# Editing a minibinder against phosphohistidine phosphatase SixA

The target is phosphohistidine phosphatase SixA from Jeotgalibaca.

Target sequence: MKGELLLIRHGKAGSAEPNKNDFYRPLTEKGRAEFTTFLQTIQSQIATEGLEVWTSPLTRAKQTAALFTTELELPTYAEKVFLADGNLEACLNALKMKPNFRVACVGHEPFMSMWVHELTGVRTPFHKGAMMRIVFDGADVKLDWKQSPKS

Starting binder, the first template: VDEEYEKLKKKVKKRFKEYKKKIYKAVEKDPKEKKKYENLFVFLDEFLNEGNDDISDFLLALEFLKKLSKKYSDEFEEFYKEVEKLIKLR

Computed backbone of the complex, before any changes:
């Protein structure tokens, strides 16, 4: 496999409640502003040519993907169930279909930090809205950089 | 109220420690499975120890643990029941 993978944890959302349907819980206004400002500060580090955006179907992830595509002037994003259920194998199989892939994935903890560790051996948590770039070069898979809105 | 929460939290942490020991022994020869459990357990411990208040991520982690550990379902069900009580007090 050869390509670039950006892993993004969705931005700050409202308070969760155990007895509510969490699927539709949206980003807060502060969460939207914080992620947008963050994108503006790191925009030069993101290669956009041929960049595809994949997102968890949960509302807070889709809203984060929408902000990402808007700020980077990308045409659209696609929903991928494996970003919601943490199925790394499904994600890797989808990436294998693309030579020299460049893909940004919006998802959730704990899966994002678990994927970084499984792929690169690096154990590092994601703050909300954080982004980490992984470079694939055959069997050599490494964490290139990590950035957070407010760390 | 805080006393009840802290007592249950200690019980949950002790049961989780016992559950982790069983899982680690069962998967010790499978590095791929072991790595999945290690990552998940670190995340769950951070919630239980540090008072991380992101219940949505914690619930996702619990559901993933449930799927991953199906062959240990009886031990997981006892742990899960205690965690549900703890969340209600939080």
């Amino acid at each position: 496999m050869k390509g670039e993978l950006l892993l993004i944890r969705h931005g700050k959302a409202g308070s969760a409640e155990p007895n509510k349907n969490d699927f539709y819980r949206p980003l807060t206004e502060k969460g939207r502003a914080e992620f947008t400002t963050f994108l503006q500060t790191i925009q030069s580090q993101i290669a956009t040519e041929g960049l595809e955006v994949w997102t968890s179907p949960l509302t807070r992830a889709k809203q984060t993907a929408a902000l990402f595509t808007t700020e980077l002037e990308l045409p659209t994003y696609a929903e991928k169930v494996f970003l919601a259920d943490g199925n790394l194998e499904a994600c890797l199989n989808a990436l294998k279909m693309k030579p020299n892939f460049r893909v940004a994935c919006v998802g959730h903890e704990p899966f994002m930090s678990m994927w970084v560790h499984e792929l690169t051996g690096v154990r590092t948590p994601f703050h909300k809205g954080a982004m980490m770039r992984i470079v694939f070069d055959g069997a050599d898979v490494k964490l290139d950089w990590k950035q957070s809105p407010k760390s | 109220v805080d006393e009840e929460y802290e007592k249950l939290k200690k019980k949950v942490k002790k049961r989780f420690k016992e559950y982790k020991k069983k899982i680690y022994k069962a998967v010790e020869k499978d590095p791929k499975e072991k790595k999945k459990y290690e990552n998940l357990f670190v995340f769950l411990d951070e919630f239980l120890n540090e008072g991380n208040d992101d219940i949505s991520d914690f619930l996702l982690a619990l559901e993933f643990l449930k799927k991953l550990s199906k062959k240990y379902s009886d031990e997981f069900e006892e742990f899960y029941k205690e965690v549900e009580k703890l969340i209600k007090l939080r």

Every structure and outcome here is a computer prediction, and none comes from an experiment.

## D57I/F64R

As a result of D57I/F64R, predicted affinity toward the target is lost. In the template, Asp57 of binder helix 3 forms a salt bridge with target Arg9, while Phe64 rests on target Phe111 and Met114. The edits remove a paired charge and put a new one against a nonpolar patch. Either could explain why the mutant has no reliable modelled pose, and the template stays.

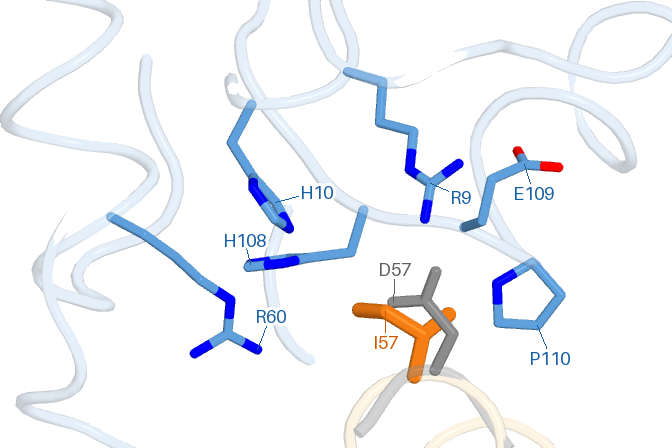
D57I laid onto the template's pose near target Arg9 and Glu109, with the old side chain gray, the new one orange and target residues blue. Throughout, dashed lines are the polar contacts of just the one model drawn; the discussion ignores those that don't recur across predictions.

## F43K/I87F

If the binder is given F43K/I87F, it is expected to bind the target worse. Phe43, on binder helix 2, lies against target Glu109 and Pro110, whereas binder Ile87 makes no lasting contact. Lysine might seem a match for the glutamate, but it lacks a flat ring to lay against the proline. The mutant's placement is uncertain, and neither edit is kept.

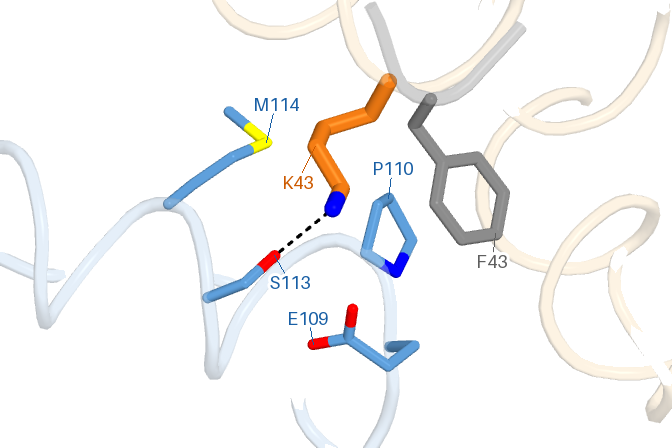
F43K near target Glu109 and Pro110.

## K36R/E38N/N39E/I87M

The predicted verdict on K36R/E38N/N39E/I87M is detrimental. On binder helix 2, Lys36 leans on target Glu118, Glu38 pairs with target Arg123, and Asn39 hydrogen-bonds to target His117, Arg123 and the Met114 backbone. Binder Ile87 is outside the interface. Moving the acid from 38 to 39 may disturb this polar network, but no dependable pose emerges to show it.

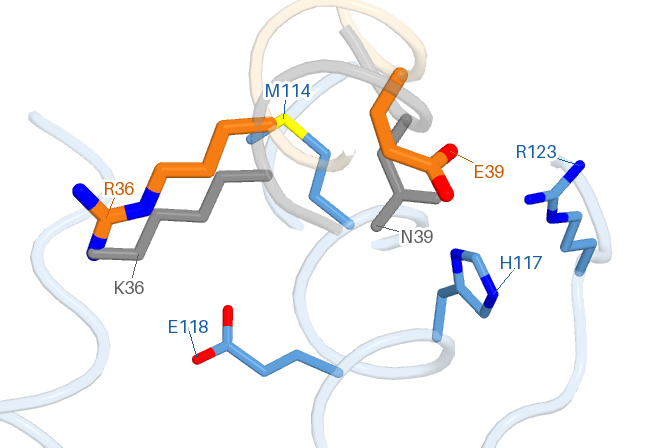
N39E and K36R near target Met114, His117, Glu118 and Arg123.

## F43K/S56A/L59N/F64Y

Should F43K/S56A/L59N/F64Y be adopted, the target is expected to be held more weakly. The binder gives up the Phe43 ring and the Ser56 hydroxyl, which hydrogen-bonds to target Asp22, Arg25 and Arg60. It also adds polar groups at Phe64 and at Leu59, a residue with no stable target contact. With no trustworthy pose, the blame cannot be divided.

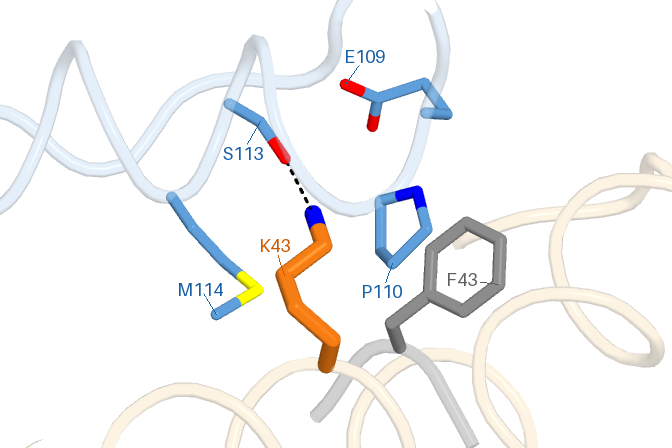
F43K beside target Glu109, Pro110 and Met114.

## K36A/D57N

If K36A/D57N were made, predicted binding would be compromised. Alanine at binder position 36 removes the long side chain that reaches target Glu118. Asparagine keeps the shape of binder Asp57 but not its charge, so it cannot form the salt bridge with target Arg9. The mutant is not placed convincingly, and the template is unchanged.

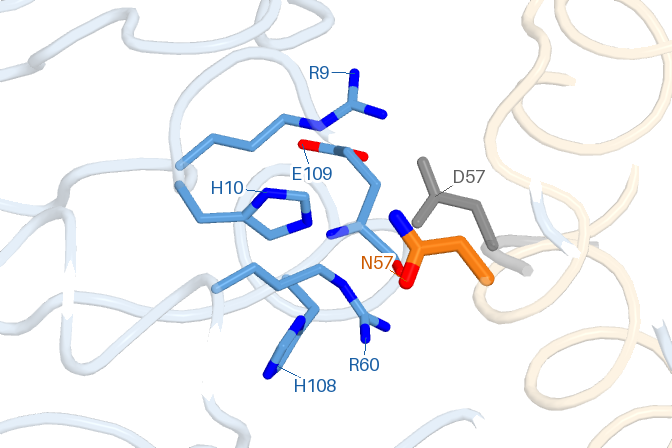
D57N near target Arg9, His10 and Arg60.

## N39A/L44A

With N39A/L44A, computed affinity falls. Alanine cannot make the side-chain hydrogen bonds that binder Asn39 offers to target Met114, His117 and Arg123. Binder Leu44 has no regular contact with the target, though a leucine can help hold a helical bundle together. The mutant yields no clear pose, leaving both explanations open.

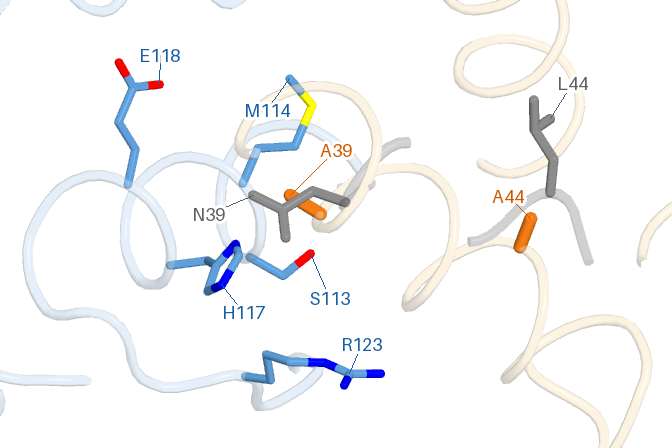
N39A and L44A, with target Met114, His117 and Arg123.

## K35R/E38K/F43H/F64R

Given K35R/E38K/F43H/F64R, the binder is predicted to bind worse. Binder Lys35, which lies on target His117 and Glu118, keeps its charge, and position 43 keeps a ring. The other edits look harsher: E38K turns the partner of target Arg123 into a like charge, and F64R brings a charge to target Phe111 and Met114. No credible pose is found, and the template stands.

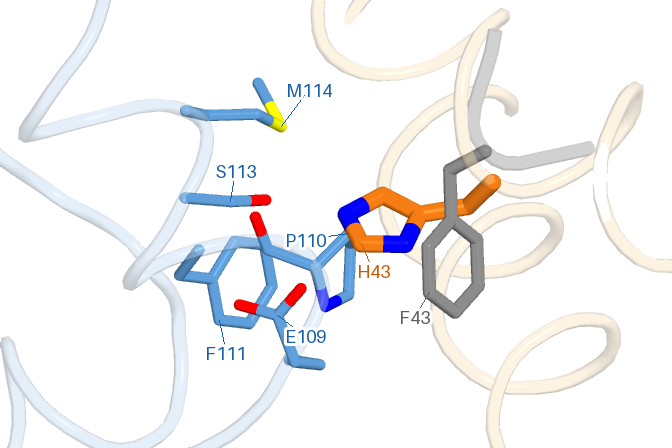
F43H laid onto the template's pose near target Glu109 and Pro110.

## K32E/K35R/N39I/F43H

K32E/K35R/N39I/F43H is predicted to be detrimental. K35R and F43H now come with a charge reversal at binder Lys32, which has no settled target contact, and an isoleucine in place of binder Asn39. That branched, nonpolar side chain may fit poorly beside target His117 and Arg123. The pose is too uncertain to confirm this, and the mutant is dropped.

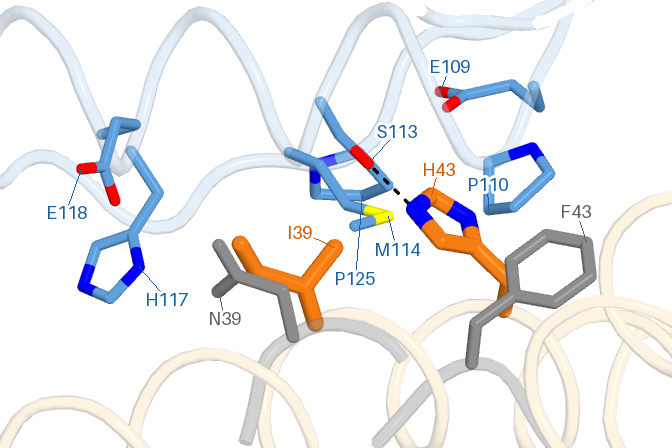
N39I and F43H near target Pro110, Met114 and His117.

## K32Q/D57N

Should K32Q/D57N be adopted, the modelled hold on the target will be weaker. Again there is no well-defined pose. Since binder Lys32 is not part of the interface, suspicion falls on the lost charge of binder Asp57 opposite target Arg9. Both mutants carrying D57N fare worse, which suggests that an amide cannot stand in for this acid.

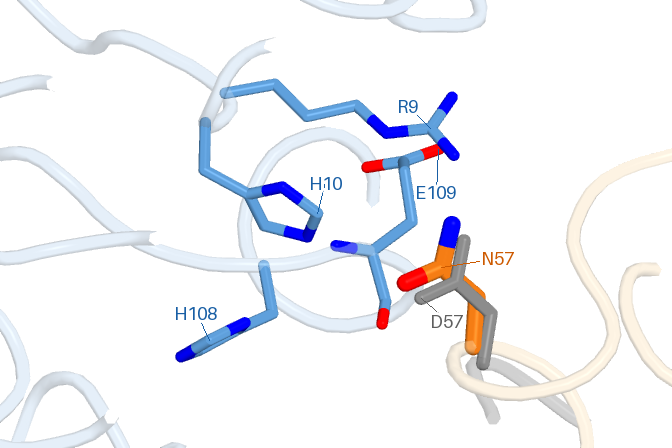
D57N beside target Arg9, His10 and His108.

## F43H/S56G

If F43H/S56G were made, predicted binding would be improved. Binder His43 packs against target Glu109 and Pro110 as phenylalanine does. Binder Gly56 gives up the serine's hydrogen bonds and only grazes target Asp22, Arg25 and Arg60.

The nearby acids rearrange. Binder Asp54 trades its salt bridges with target Arg9 and Lys128 for one with Arg60, and binder Asp57 gains packing and a hydrogen bond with target His10. Removing the serine may let helix 3 settle differently into this basic pocket, although neither edit is tested alone. This mutant becomes the template.

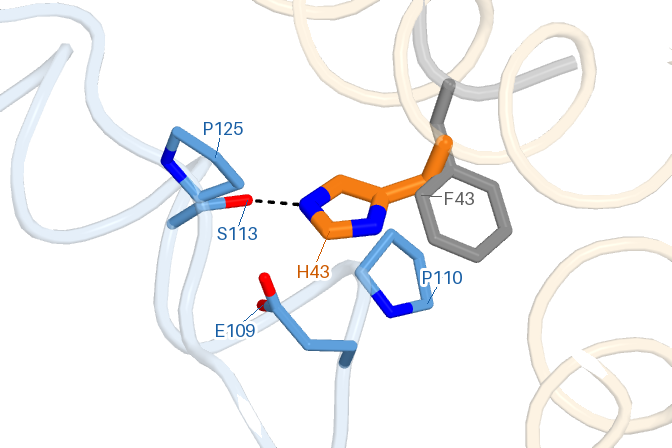
F43H near target Glu109, Pro110 and Ser113.

## E38D/L40A/I55W/D57M

As a result of E38D/L40A/I55W/D57M, much predicted affinity is lost. In the new template, binder Asp57 pairs with target Arg9 and Arg60 and hydrogen-bonds to target His10 and His108, a role methionine cannot fill. The binder also shortens Leu40, which touches target Pro110, and enlarges Ile55, which skims target Ala16. Binder Glu38 has no firm contact in this template. The mutant lacks a reliable pose and is set aside.

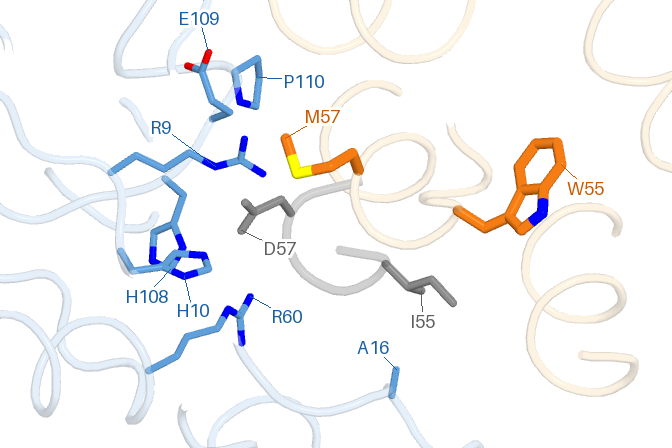
D57M and I55W laid onto the template's pose near target Arg9, His10, Ala16 and Arg60.

## E46K/D54Y

If the binder is given E46K/D54Y, it is expected to bind far worse. Asp54, in the binder loop before helix 3, forms salt bridges with target Arg25 and Arg60, and a bulky, neutral tyrosine cannot replace them. Binder Glu46 has no consistent partner, but reversing its charge could also be unwelcome near a basic site. The prediction settles on no pose, and the template remains.

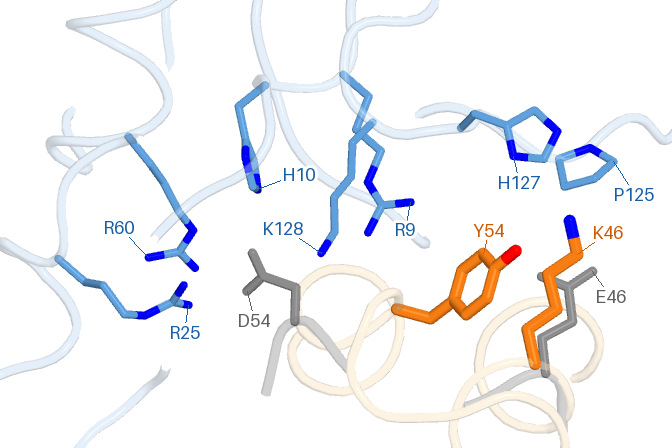
D54Y and E46K laid onto the template's pose near target Arg25, Arg60 and Lys128.

## K35R/E46D/A61G/S73G

The predicted verdict on K35R/E46D/A61G/S73G is strongly beneficial. Binder Lys35 hydrogen-bonds to the backbone of target His117 and Glu118, whereas Arg35 merely packs against His117. Binder Gly61 only brushes target Pro110 and Phe111, where alanine rests on Pro110. Binder positions 46 and 73 stay clear of the interface.

The edited residues thus do not explain the gain directly. Elsewhere, binder Lys36 gains a salt bridge with target Glu118, and binder Asp53 gains packing and a backbone hydrogen bond with target Lys128, while binder Asp54 loses its bridge to target Arg60. The helices may have shifted into a better fit. All four edits pass into the new template.

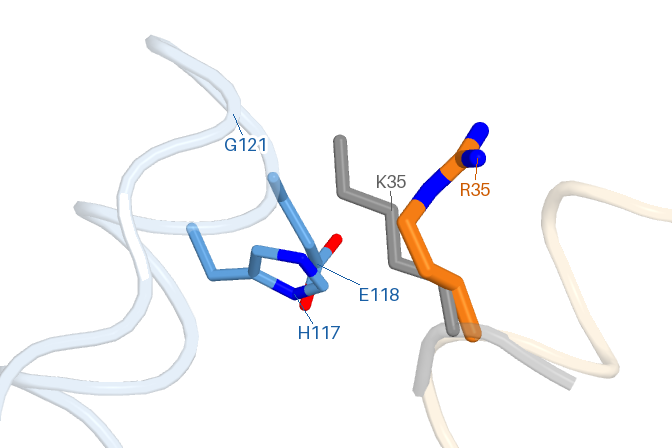
K35R near target His117 and Glu118.

## L44A/E82L

Should L44A/E82L be adopted, the target is expected to be held much more weakly. Neither binder position contacts the target steadily, before or after. Yet binder Lys36 loses its salt bridge with target Glu118, while binder Ile55 comes to rest on target Ala16. The effect seems indirect: Leu44 may support the binder's fold, as both mutants with L44A do worse. The template is retained.

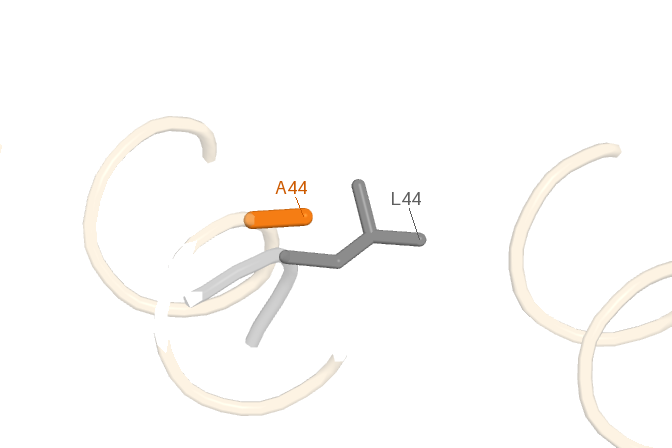
L44A, with no target residue close enough to be drawn.

## E38I/D53Y/G56S/F64A

If E38I/D53Y/G56S/F64A were made, modelled binding would be severely compromised. In this template, binder Glu38 pairs with target Arg123 and binder Asp53 with target Arg9, and both acids are removed. Serine returns to binder position 56, and alanine at 64 is too small to cover target Phe111 and Met114. No convincing pose survives these combined changes, and none is kept.

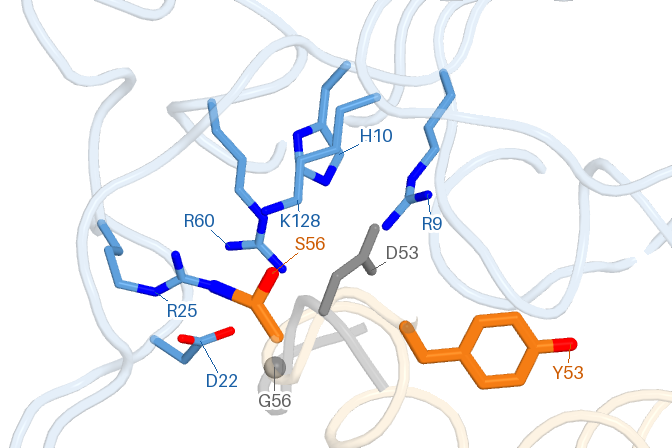
D53Y and G56S near target Arg9, Arg25, Arg60 and Lys128.

## F64R/K67S

With F64R/K67S, computed affinity drops sharply. Binder Arg64 still touches target Phe111 but loses Met114, and binder position 67 has no persistent contact either way. The salt bridges from binder Lys36 to target Glu118 and from binder Glu38 to target Arg123 also disappear. Phe64 plausibly seats the binder on this target helix in a way that arginine cannot. The template stays.

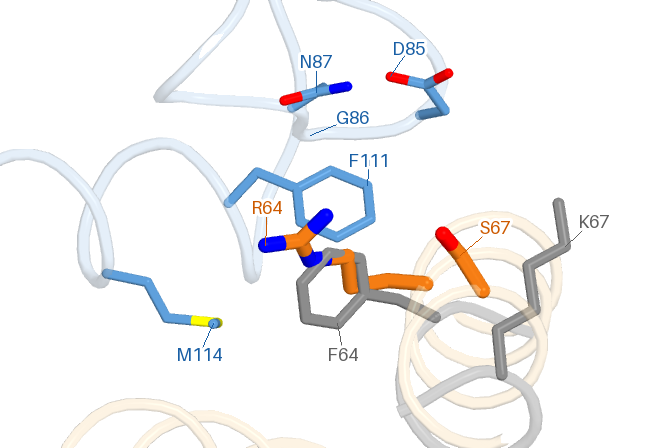
F64R and K67S near target Phe111 and Met114.

## N39A/V42E

Given N39A/V42E, the binder is predicted to bind about as well as before. Binder Ala39 still packs against target Met114 but loses the asparagine's hydrogen bonds to target His117 and Arg123. Binder Glu42 forms a salt bridge with Arg123, where the template's valine has no steady contact, and binder Phe64 picks up target Gly86. The gains may offset the losses, and the template is not replaced.

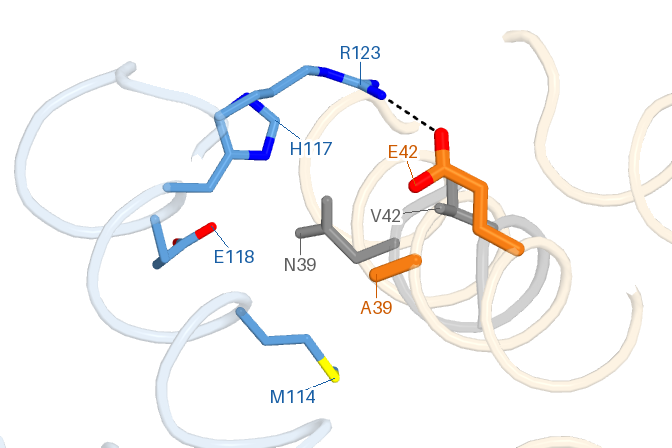
N39A and V42E near target Met114, His117 and Arg123.

## What the predictions favor

The best design carries K35R/F43H/E46D/S56G/A61G/S73G. It has a confidently modelled interface and is predicted to bind far better than the starting binder.

Final sequence: VDEEYEKLKKKVKKRFKEYKKKIYKAVEKDPKEKRKYENLFVHLDDFLNEGNDDIGDFLLGLEFLKKLSKKYGDEFEEFYKEVEKLIKLR

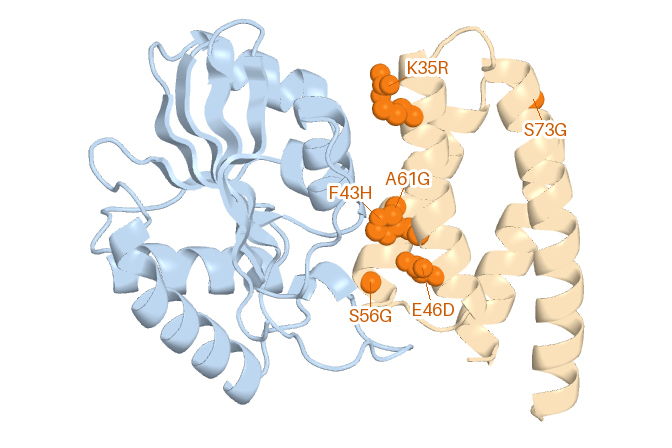
The whole final complex, with the target pale blue, the binder pale orange and side chains that differ from the start as orange spheres.

Because edits always come in groups, the preferences at individual positions are inferences. Above all, the predictions favor acids facing the target's basic pocket. Binder Asp57 engages target Arg9, Arg60, His10 and His108, while binder Asp53 and Asp54 reach target Arg9, Arg25 and Lys128. Every mutant that neutralizes one of these acids fares worse.

Beside the pocket, the target appears to want nonpolar cover. Binder Phe64 lies on target Phe111 and Met114, supported by binder Leu40 and Leu60. A ring suits binder position 43, where histidine packs against target Glu109 and Pro110 and hydrogen-bonds to Ser113. Glycines at binder positions 56 and 61 accompany the gains, perhaps by leaving room for a closer fit.

At the rim, the models favor complementary charges, with binder Lys36 opposite target Glu118 and binder Glu38 opposite target Arg123. Binder Arg35 and Asn39 meet target His117, though Asn39 seems dispensable when Glu42 is present.

The changes to avoid are loss of the binder's pocket-facing acids, lysine at 43, and arginine or alanine at 64. Trimming binder Leu44 also looks risky, even though it makes no steady contact with the target.